Designing a nanobody against the ribonuclease VapC

How does a protein grip a patch of helices and loops where greasy side chains lie close to charged ones and to exposed backbone? Nonpolar surface needs a partner of matching shape, while any polar group that is covered needs something to replace the water it loses. That is the problem posed by this site on VapC, a ribonuclease from the Rhizobium/Agrobacterium group. Every structure and binding effect described here is computed, and none is measured.

The target sequence, which may be one domain of the protein, is: MVKVLFDTNIVIDVLKGVPPASDVLSSYPQRAVSIITWMEVMVGTPGALTDATRDFLRGFQLIGLDENVAEQAVILRQLHRLKLPDAVIWATAKVHGLSLLTRDTKGFPRQHPEIIVPYEV

The starting nanobody is: EVQLVESGGGLVQAGGSLGLSCSASGLVFSVFLFGWYRQAPGKQREFVARIEADGTTNYADTVKGRFTISRDNAKNTVYLQMNSLKPEDTAVYYCSSKYLESEPYWGQGTLVTVSS

Computed backbone of the complex, before any changes:
Amino acid sequence: MVKVLFDTNIVIDVLKGVPPASDVLSSYPQRAVSIITWMEVMVGTPGALTDATRDFLRGFQLIGLDENVAEQAVILRQLHRLKLPDAVIWATAKVHGLSLLTRDTKGFPRQHPEIIVPYEV
Amino acid sequence: EVQLVESGGGLVQAGGSLGLSCSASGLVFSVFLFGWYRQAPGKQREFVARIEADGTTNYADTVKGRFTISRDNAKNTVYLQMNSLKPEDTAVYYCSSKYLESEPYWGQGTLVTVSS
């Protein structure tokens, strides 16, 4: 059963080989990403890495942006003045009962129990 | 933690062959570019061969046709097959890896000595 949603910055750290990110990945063999995170990773991927990056991302459950997530994202955007992509990511975690793993302490208020900052860089 | 461990170095006669391996851990092997570099005593480290994530290879002119780089994603291992070895190939051989434009990771190196 998937329990965690990886934010974009954690996924990028894993791809870069950042050691604490690799440890986090190993700790959550059942894990998810928002369609927003998938898009953000793929936008930054040059053609030579496209196939390998898609294969890596297949190790995550991909969670789409449906109406429930969208409505929650609007609420989070309004309450916390998030950029809309971040609001969709957080909303995906909330709607699906997941913990959000992120390094973005400016965008995601730590006092919310679903927000987990698993390491500092 | 990213670790690159080279093996297969040793003493070989000119005209001979030697295969090097680089075992990689702590990284998403399939998205990394890998390379071999070498450094002879008193000289700068020089490029030998590179293999991209998509399998595209590049070689230094001095080794082209004699050396072959390959990768096995299932074993997280990169290889350098060195044929028709010359005394000028004597060096410490280093495995390197990087993701996109990040700083490369380096192995400890393995010594190859080619005697005449």

Residues are numbered sequentially along each chain, without an antibody numbering scheme. All substitutions are in the nanobody, whose binding loops are CDR1, CDR2 and CDR3. Each mutant is made from and compared with the current lead, the best design up to that point, which is initially the starting nanobody.

1. Val31 in CDR1 packs against the target's Leu15 and Ala52, and Asp54 in CDR2 rests on the target's Ala48. Do V31P and D54N together cost us anything in predicted binding? Yes, a great deal, and the mutant has no reliable modelled position on the target. Proline removes a backbone NH and restricts the loop, which could spoil the fit at Leu15. Asparagine keeps the shape of aspartate and looks milder, but the two effects cannot be separated here.

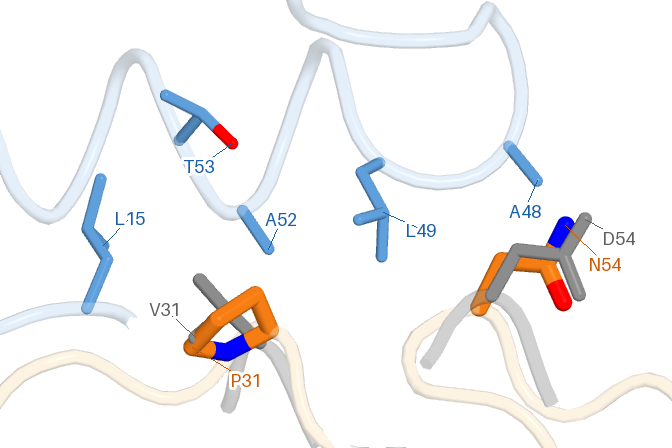
V31P and D54N, overlaid on the earlier design's pose near target Leu15, Ala48 and Ala52, with old side chains gray, new ones orange and target residues blue. Only one of the repeated predictions is pictured each time, with dashes for its possible hydrogen bonds; the text goes by what most predictions agree on, which may be fewer bonds.

2. Val28 in CDR1 lies against the ring of the target's Phe56. Is predicted binding better after V28A, or not? It is not; it is far worse, and no convincing complex emerges. Alanine lacks the methyl branches of valine, so it probably falls short of the ring and leaves a gap in the hydrophobic packing.

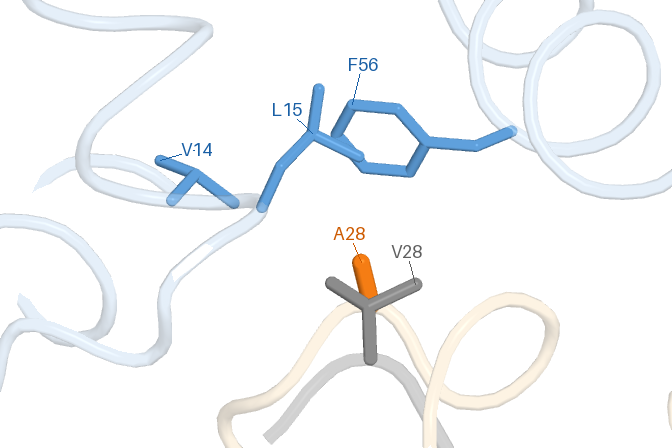
V28A beside target Val14, Leu15 and Phe56.

3. Tyr105 in CDR3 hydrogen-bonds to the target's backbone at Lys16 and Gly17. True or false: the Y105Q mutant is predicted to bind less tightly than the current lead. True, it is expected to bind less tightly, and its placement becomes uncertain. Glutamine can form hydrogen bonds too, but it is shorter and more flexible, so it may not reproduce them in this setting.

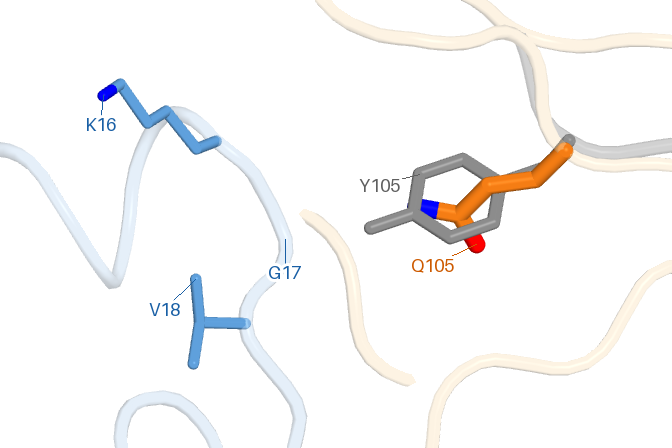
Y105Q near target Lys16, Gly17 and Val18.

4. Thr56 in CDR2 has no lasting contact with the target. Does T56R improve predicted binding? No, it is roughly neutral, and the substitution is not kept. The long arginine only grazes the target's Ala48, which offers its charge nothing to pair with. The position seems to lie at the rim, where a large polar group can stay in water.

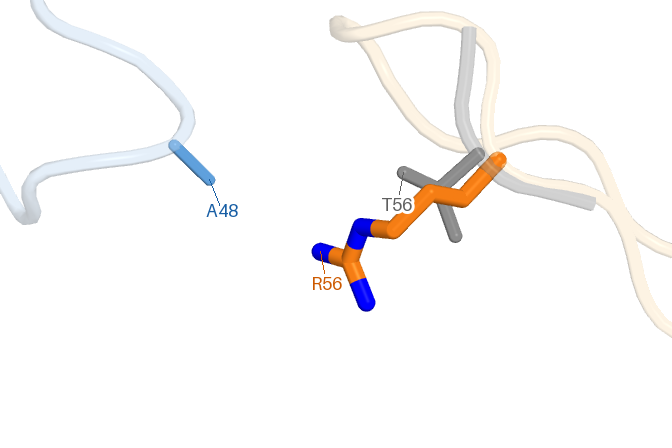
T56R near target Ala48.

5. D54E lengthens the CDR2 aspartate that rests on the target's Ala48. Is this mutant a weaker or stronger partner in the model? Apparently neither, so Asp54 stays. Glutamate keeps the charge but only brushes Ala48, which suggests that this contact contributes little.

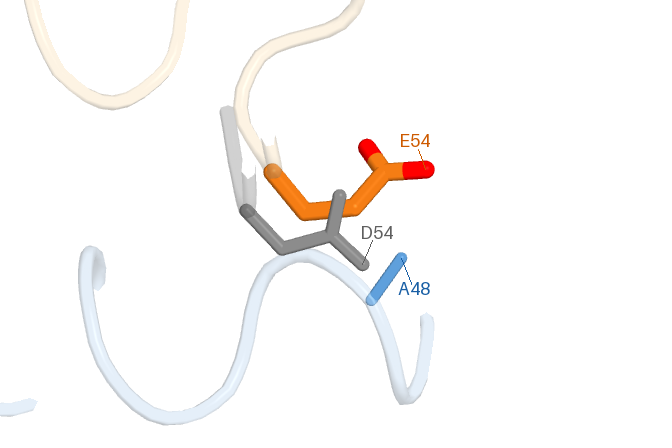
D54E beside target Ala48.

6. Tyr99 in CDR3 packs against the target's Leu15 and Lys16. Is the Y99I mutant expected to hold onto the target as well as before? No, its predicted hold is much poorer, and the model cannot place it with confidence. Isoleucine is hydrophobic, but short and branched. It probably cannot replace a broad ring that covers both a leucine and the hydrocarbon stem of a lysine.

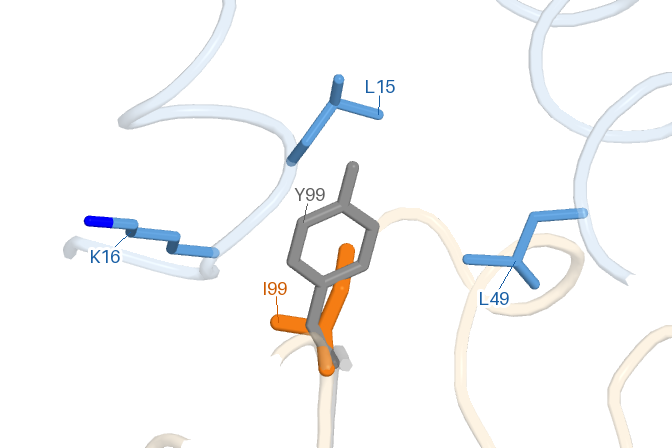
Y99I overlaid on the earlier design's pose, with target Leu15, Lys16 and Leu49.

7. Phe32 in CDR1 skims the target's Leu15, Lys16 and Gly17, while Tyr105 bonds to the backbone of the last two. Do F32S and Y105E together cost us any predicted binding? No, it holds about level, and the current lead stays. Neither new side chain keeps a steady contact, but the nanobody's Glu1 now packs on the target's Pro19, and its Val28 on Leu15. These gains may offset the losses. Given the result with Y105Q, the tyrosine's hydrogen bonds look useful in some settings but not indispensable.

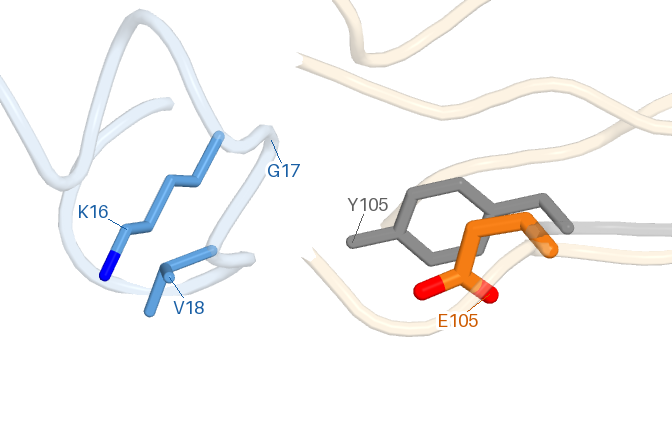
Y105E near target Lys16, Gly17 and Val18.

8. Ser30 in CDR1 just reaches the target's Ala52, and Glu103 in CDR3 makes no steady contact. Is predicted binding better after S30A and E103P, or not? Better, yes, and this mutant becomes the current lead. The contacts do not explain the gain: Ala30 still only grazes Ala52, and Pro103 stays clear of the target. Proline might stiffen CDR3 in a useful shape, but neither substitution is tested alone.

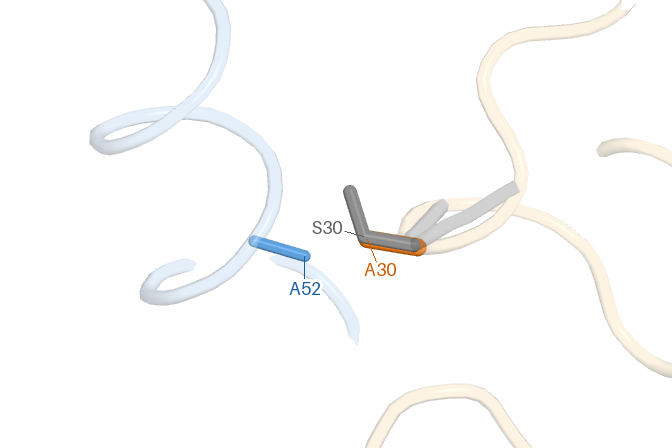
S30A beside target Ala52.

9. In CDR3, Leu100 packs on the target's Pro46 and Leu49, and Ser102 lightly touches its Lys16. True or false: the mutant with L100I and S102T is predicted to bind less tightly than the current lead. False; modelled binding is roughly equal, and neither substitution is carried forward. Ile100 keeps the same partners, Thr102 packs on Lys16, and the nanobody's Tyr99 reaches Leu49. Position 100 seems to accept another branched hydrocarbon of the same size, while the added packing brings no net benefit.

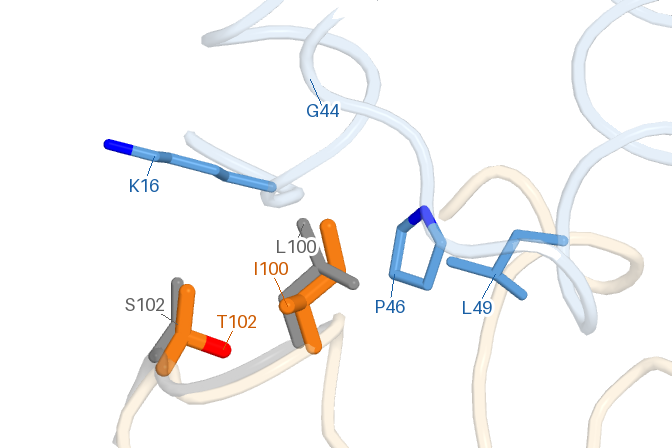
L100I and S102T with target Lys16, Pro46 and Leu49.

10. Y99R replaces the CDR3 ring that covers the target's Leu15 and Lys16. Does it improve predicted binding? No, it makes it far worse, leaving no dependable bound arrangement. Arginine has reach, but brings a positive charge next to a lysine and over nonpolar surface. Taken with Y99I, this suggests that neither length nor greasiness alone can stand in for the ring.

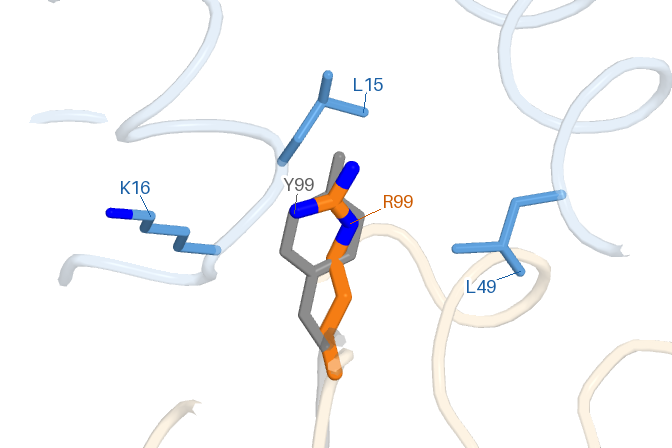
Y99R with target Leu15, Lys16 and Leu49.

11. Val31 sits against the target's Leu15 and Ala52, and Leu100 against its Pro46 and Leu49. With V31I and L100M, is the nanobody a weaker or stronger predicted partner? Much weaker, it appears, and the model settles on no clear complex. Both substitutions stay hydrophobic, so shape is the likely issue. Isoleucine's extra carbon may crowd a snug spot, or unbranched methionine may fit less well than leucine; either or both could be responsible.

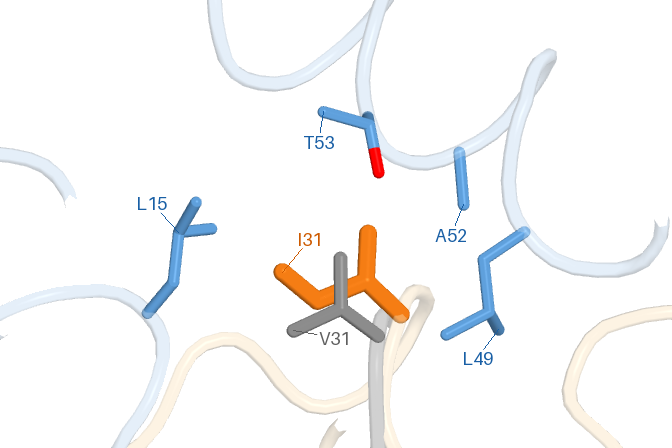
V31I among target Leu15, Leu49, Ala52 and Thr53.

12. In the current lead, Phe32 of CDR1 packs on the target's Lys16, while Pro104 of CDR3 has no steady contact. With F32R and P104D, is the nanobody expected to hold on as well as before? Yes, and the prediction is even better, making this the current lead. Arg32 hydrogen-bonds to the backbone of Lys16, and Asp104 stays off the target. Elsewhere, the backbone of the nanobody's Gly26 bonds to the target's Ser22, Val28 gains Leu15, and Tyr99 gains Leu49. In exchange, the nanobody's Val2 leaves Gly17, Asp54 leaves Ala48, and Tyr105 loses its bond to Lys16. Arginine is a good donor for a backbone carbonyl, but with the interface shifting this widely, the gain belongs to the pair.

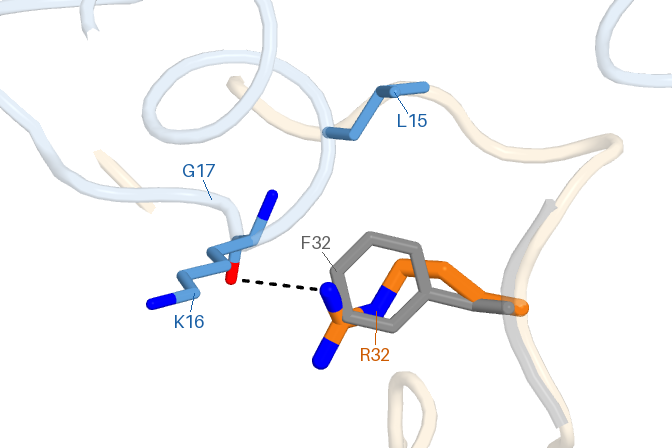
F32R with target Leu15, Lys16 and Gly17.

13. In CDR1, Ala30 grazes the target's Ala52, and Leu33 makes no sustained contact. Do A30S and L33A cost us anything in predicted binding? No, it holds steady, and the current lead is retained. Ser30 grazes Ala52 as before, and Ala33 stays away from the target. Both positions seem peripheral, and the result hints that alanine at 30 is not essential to the earlier gain.

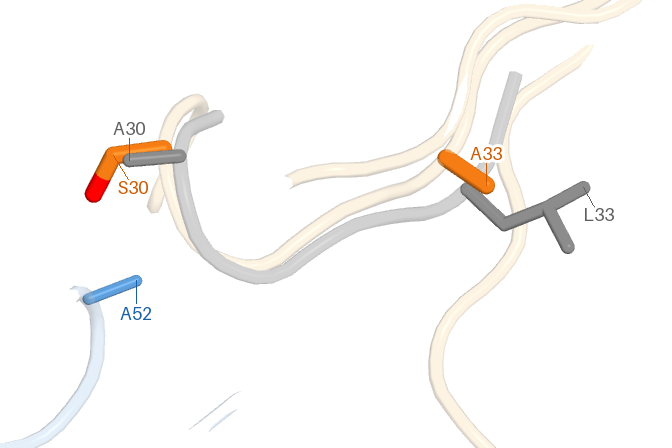
A30S and L33A near target Ala52.

14. Ser102 in CDR3 makes only a glancing contact with the target's Lys16. Is predicted binding better after S102E, or not? It is better, and the mutant takes over as the current lead. Glu102 packs along Lys16 and forms a salt bridge with it. Threonine here, tried alongside L100I, also packed on the lysine but brought no gain, so the likely advantage is a negative charge on a side chain long enough to meet the amino group.

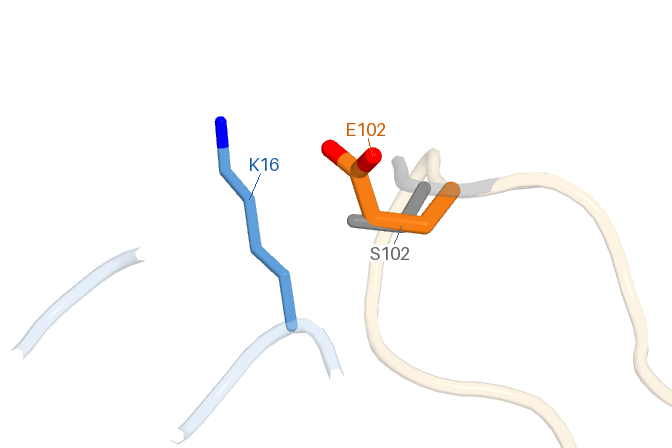
S102E beside target Lys16.

15. Val28 now nestles among the target's Val14, Leu15 and Phe56, and Leu100 covers its Pro46 and Leu49. True or false: the mutant with V28I and L100K is predicted to bind less tightly than the current lead. True, by a wide margin, and no trustworthy complex is found. Lysine would put a charge on a nonpolar patch, which is a plausible cause. Isoleucine might also overfill the space at 28, but this pair cannot tell us.

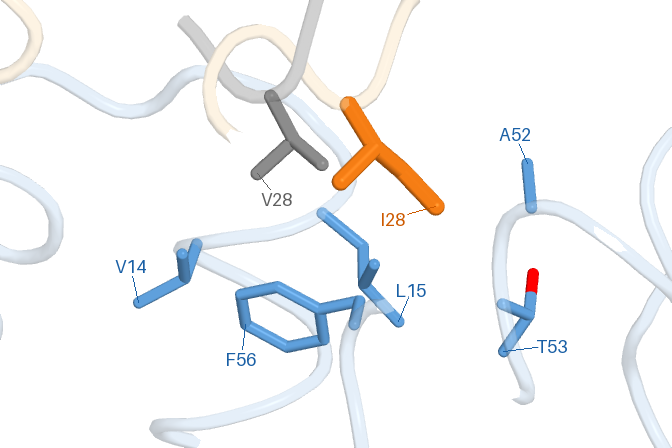
V28I among target Val14, Leu15, Ala52 and Phe56.

16. V31D replaces the CDR1 valine that packs on the target's Leu15 and Ala52. Does it improve predicted binding? No, it makes it much worse, and the nanobody's position is left unresolved. Aspartate is near valine in size, but would have to shed water against side chains that cannot bond to it. This single substitution shows that position 31 is sensitive in its own right. Together with the proline and isoleucine mutants, it suggests a need for both nonpolar character and a close fit.

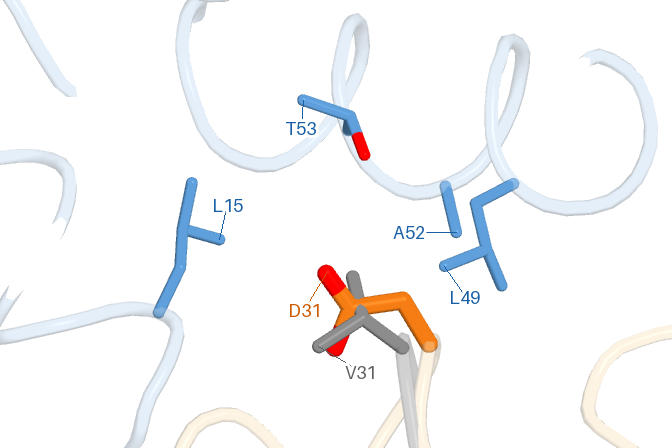
V31D overlaid on the earlier design's pose, with target Leu15, Leu49, Ala52 and Thr53.

17. Arg32 bonds to the backbone of the target's Lys16, and Tyr99 spans its Leu15, Lys16 and Leu49. Is the mutant with R32I and Y99D a weaker or stronger predicted partner? Far weaker, it appears, with no credible placement on the target. Isoleucine's side chain cannot donate a hydrogen bond, and aspartate puts a small charged group where a ring covered leucines. The other substitutions at 99 make the lost ring a likely cause, though R32I may add to it.

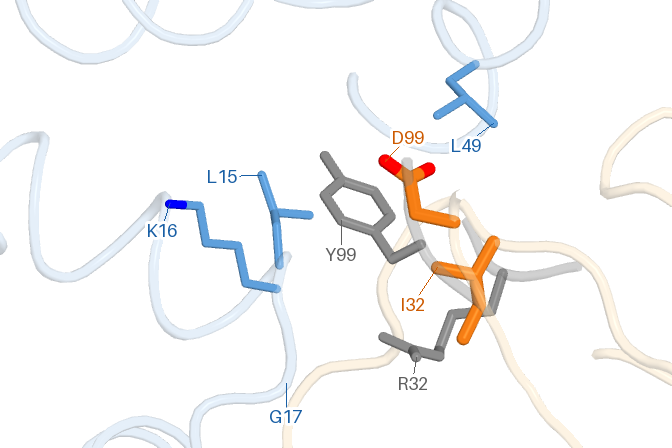
R32I and Y99D overlaid on the earlier design's pose, with target Leu15, Lys16, Gly17 and Leu49.

18. In CDR1, the backbone of Gly26 bonds to the target's Ser22, and Leu27 skims its Gly17. With G26S and L27F, is the nanobody expected to hold on as well as before? No, it is predicted to hold far less well, and the current lead stands. Phe27 packs on the target's Leu25 and Ser26, but the nanobody's Ser26 has no steady contact. The nanobody's Glu1 trades its bond to the target's Asp23 for a backbone bond with Gly17 and packing on Pro19. Val2 loses Pro19, and Arg32 loses its bond to Lys16. The larger ring, or the loss of glycine's backbone freedom, may push the nanobody into a poorer position despite the new contacts.

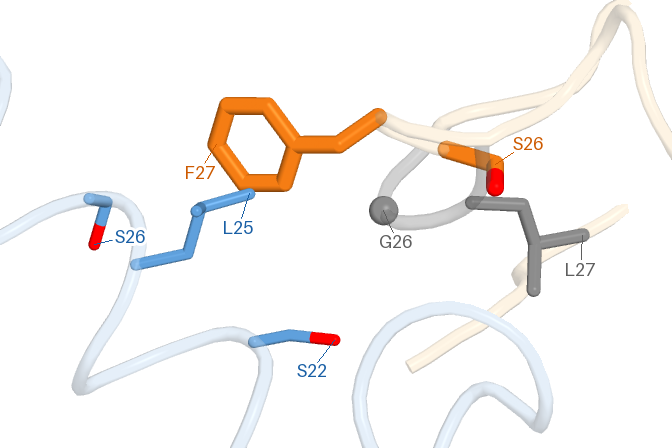
G26S and L27F near target Ser22, Leu25 and Ser26, with the old binder overlaid on the new pose.

The best design overall is mutant 14, which carries S30A, F32R, S102E, E103P and P104D. It is predicted to bind far better than the starting nanobody, although confidence in its modelled interface is only moderate.

Its sequence is: EVQLVESGGGLVQAGGSLGLSCSASGLVFAVRLFGWYRQAPGKQREFVARIEADGTTNYADTVKGRFTISRDNAKNTVYLQMNSLKPEDTAVYYCSSKYLEEPDYWGQGTLVTVSS

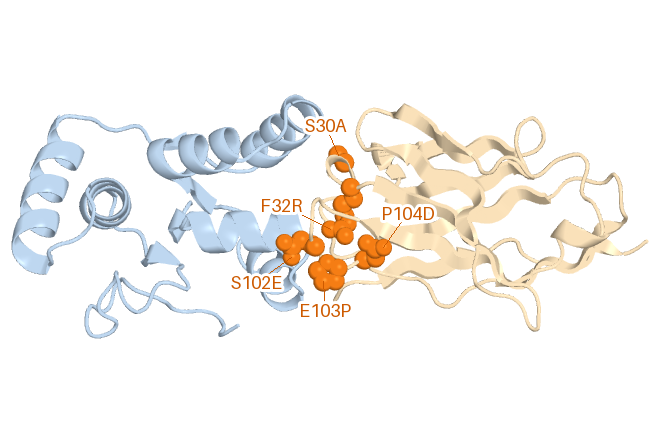
The whole final complex, with the target pale blue, the nanobody pale orange and side chains that differ from the start as orange spheres.

What, then, does this target want from a binder? The predictions favor a closely fitted nonpolar core: Val28 against the target's Val14, Leu15 and Phe56, Val31 against Leu15 and Ala52, the Tyr99 ring across Leu15, Lys16 and Leu49, and leucine or isoleucine at 100 over Pro46 and Leu49.

Around that core they favor polar partners. The clearest is Glu102, paired with the charge of the target's Lys16. Arg32, which arrives together with Asp104, bonds to the backbone of that lysine, and Tyr105 bonds to the backbone of Gly17. At the edge, the nanobody's Gly26 bonds to Ser22, Glu1 bonds to Asp23, and Val2 packs on Pro19. Positions 30, 33, 54 and 56 appear more forgiving.

The predictions argue against putting charge into the core, shrinking Val28, replacing the Tyr99 ring or altering Gly26 and Leu27 together. Even conservative hydrophobic swaps in the core call for caution, and new contacts are of little use if making them unseats the rest of the interface.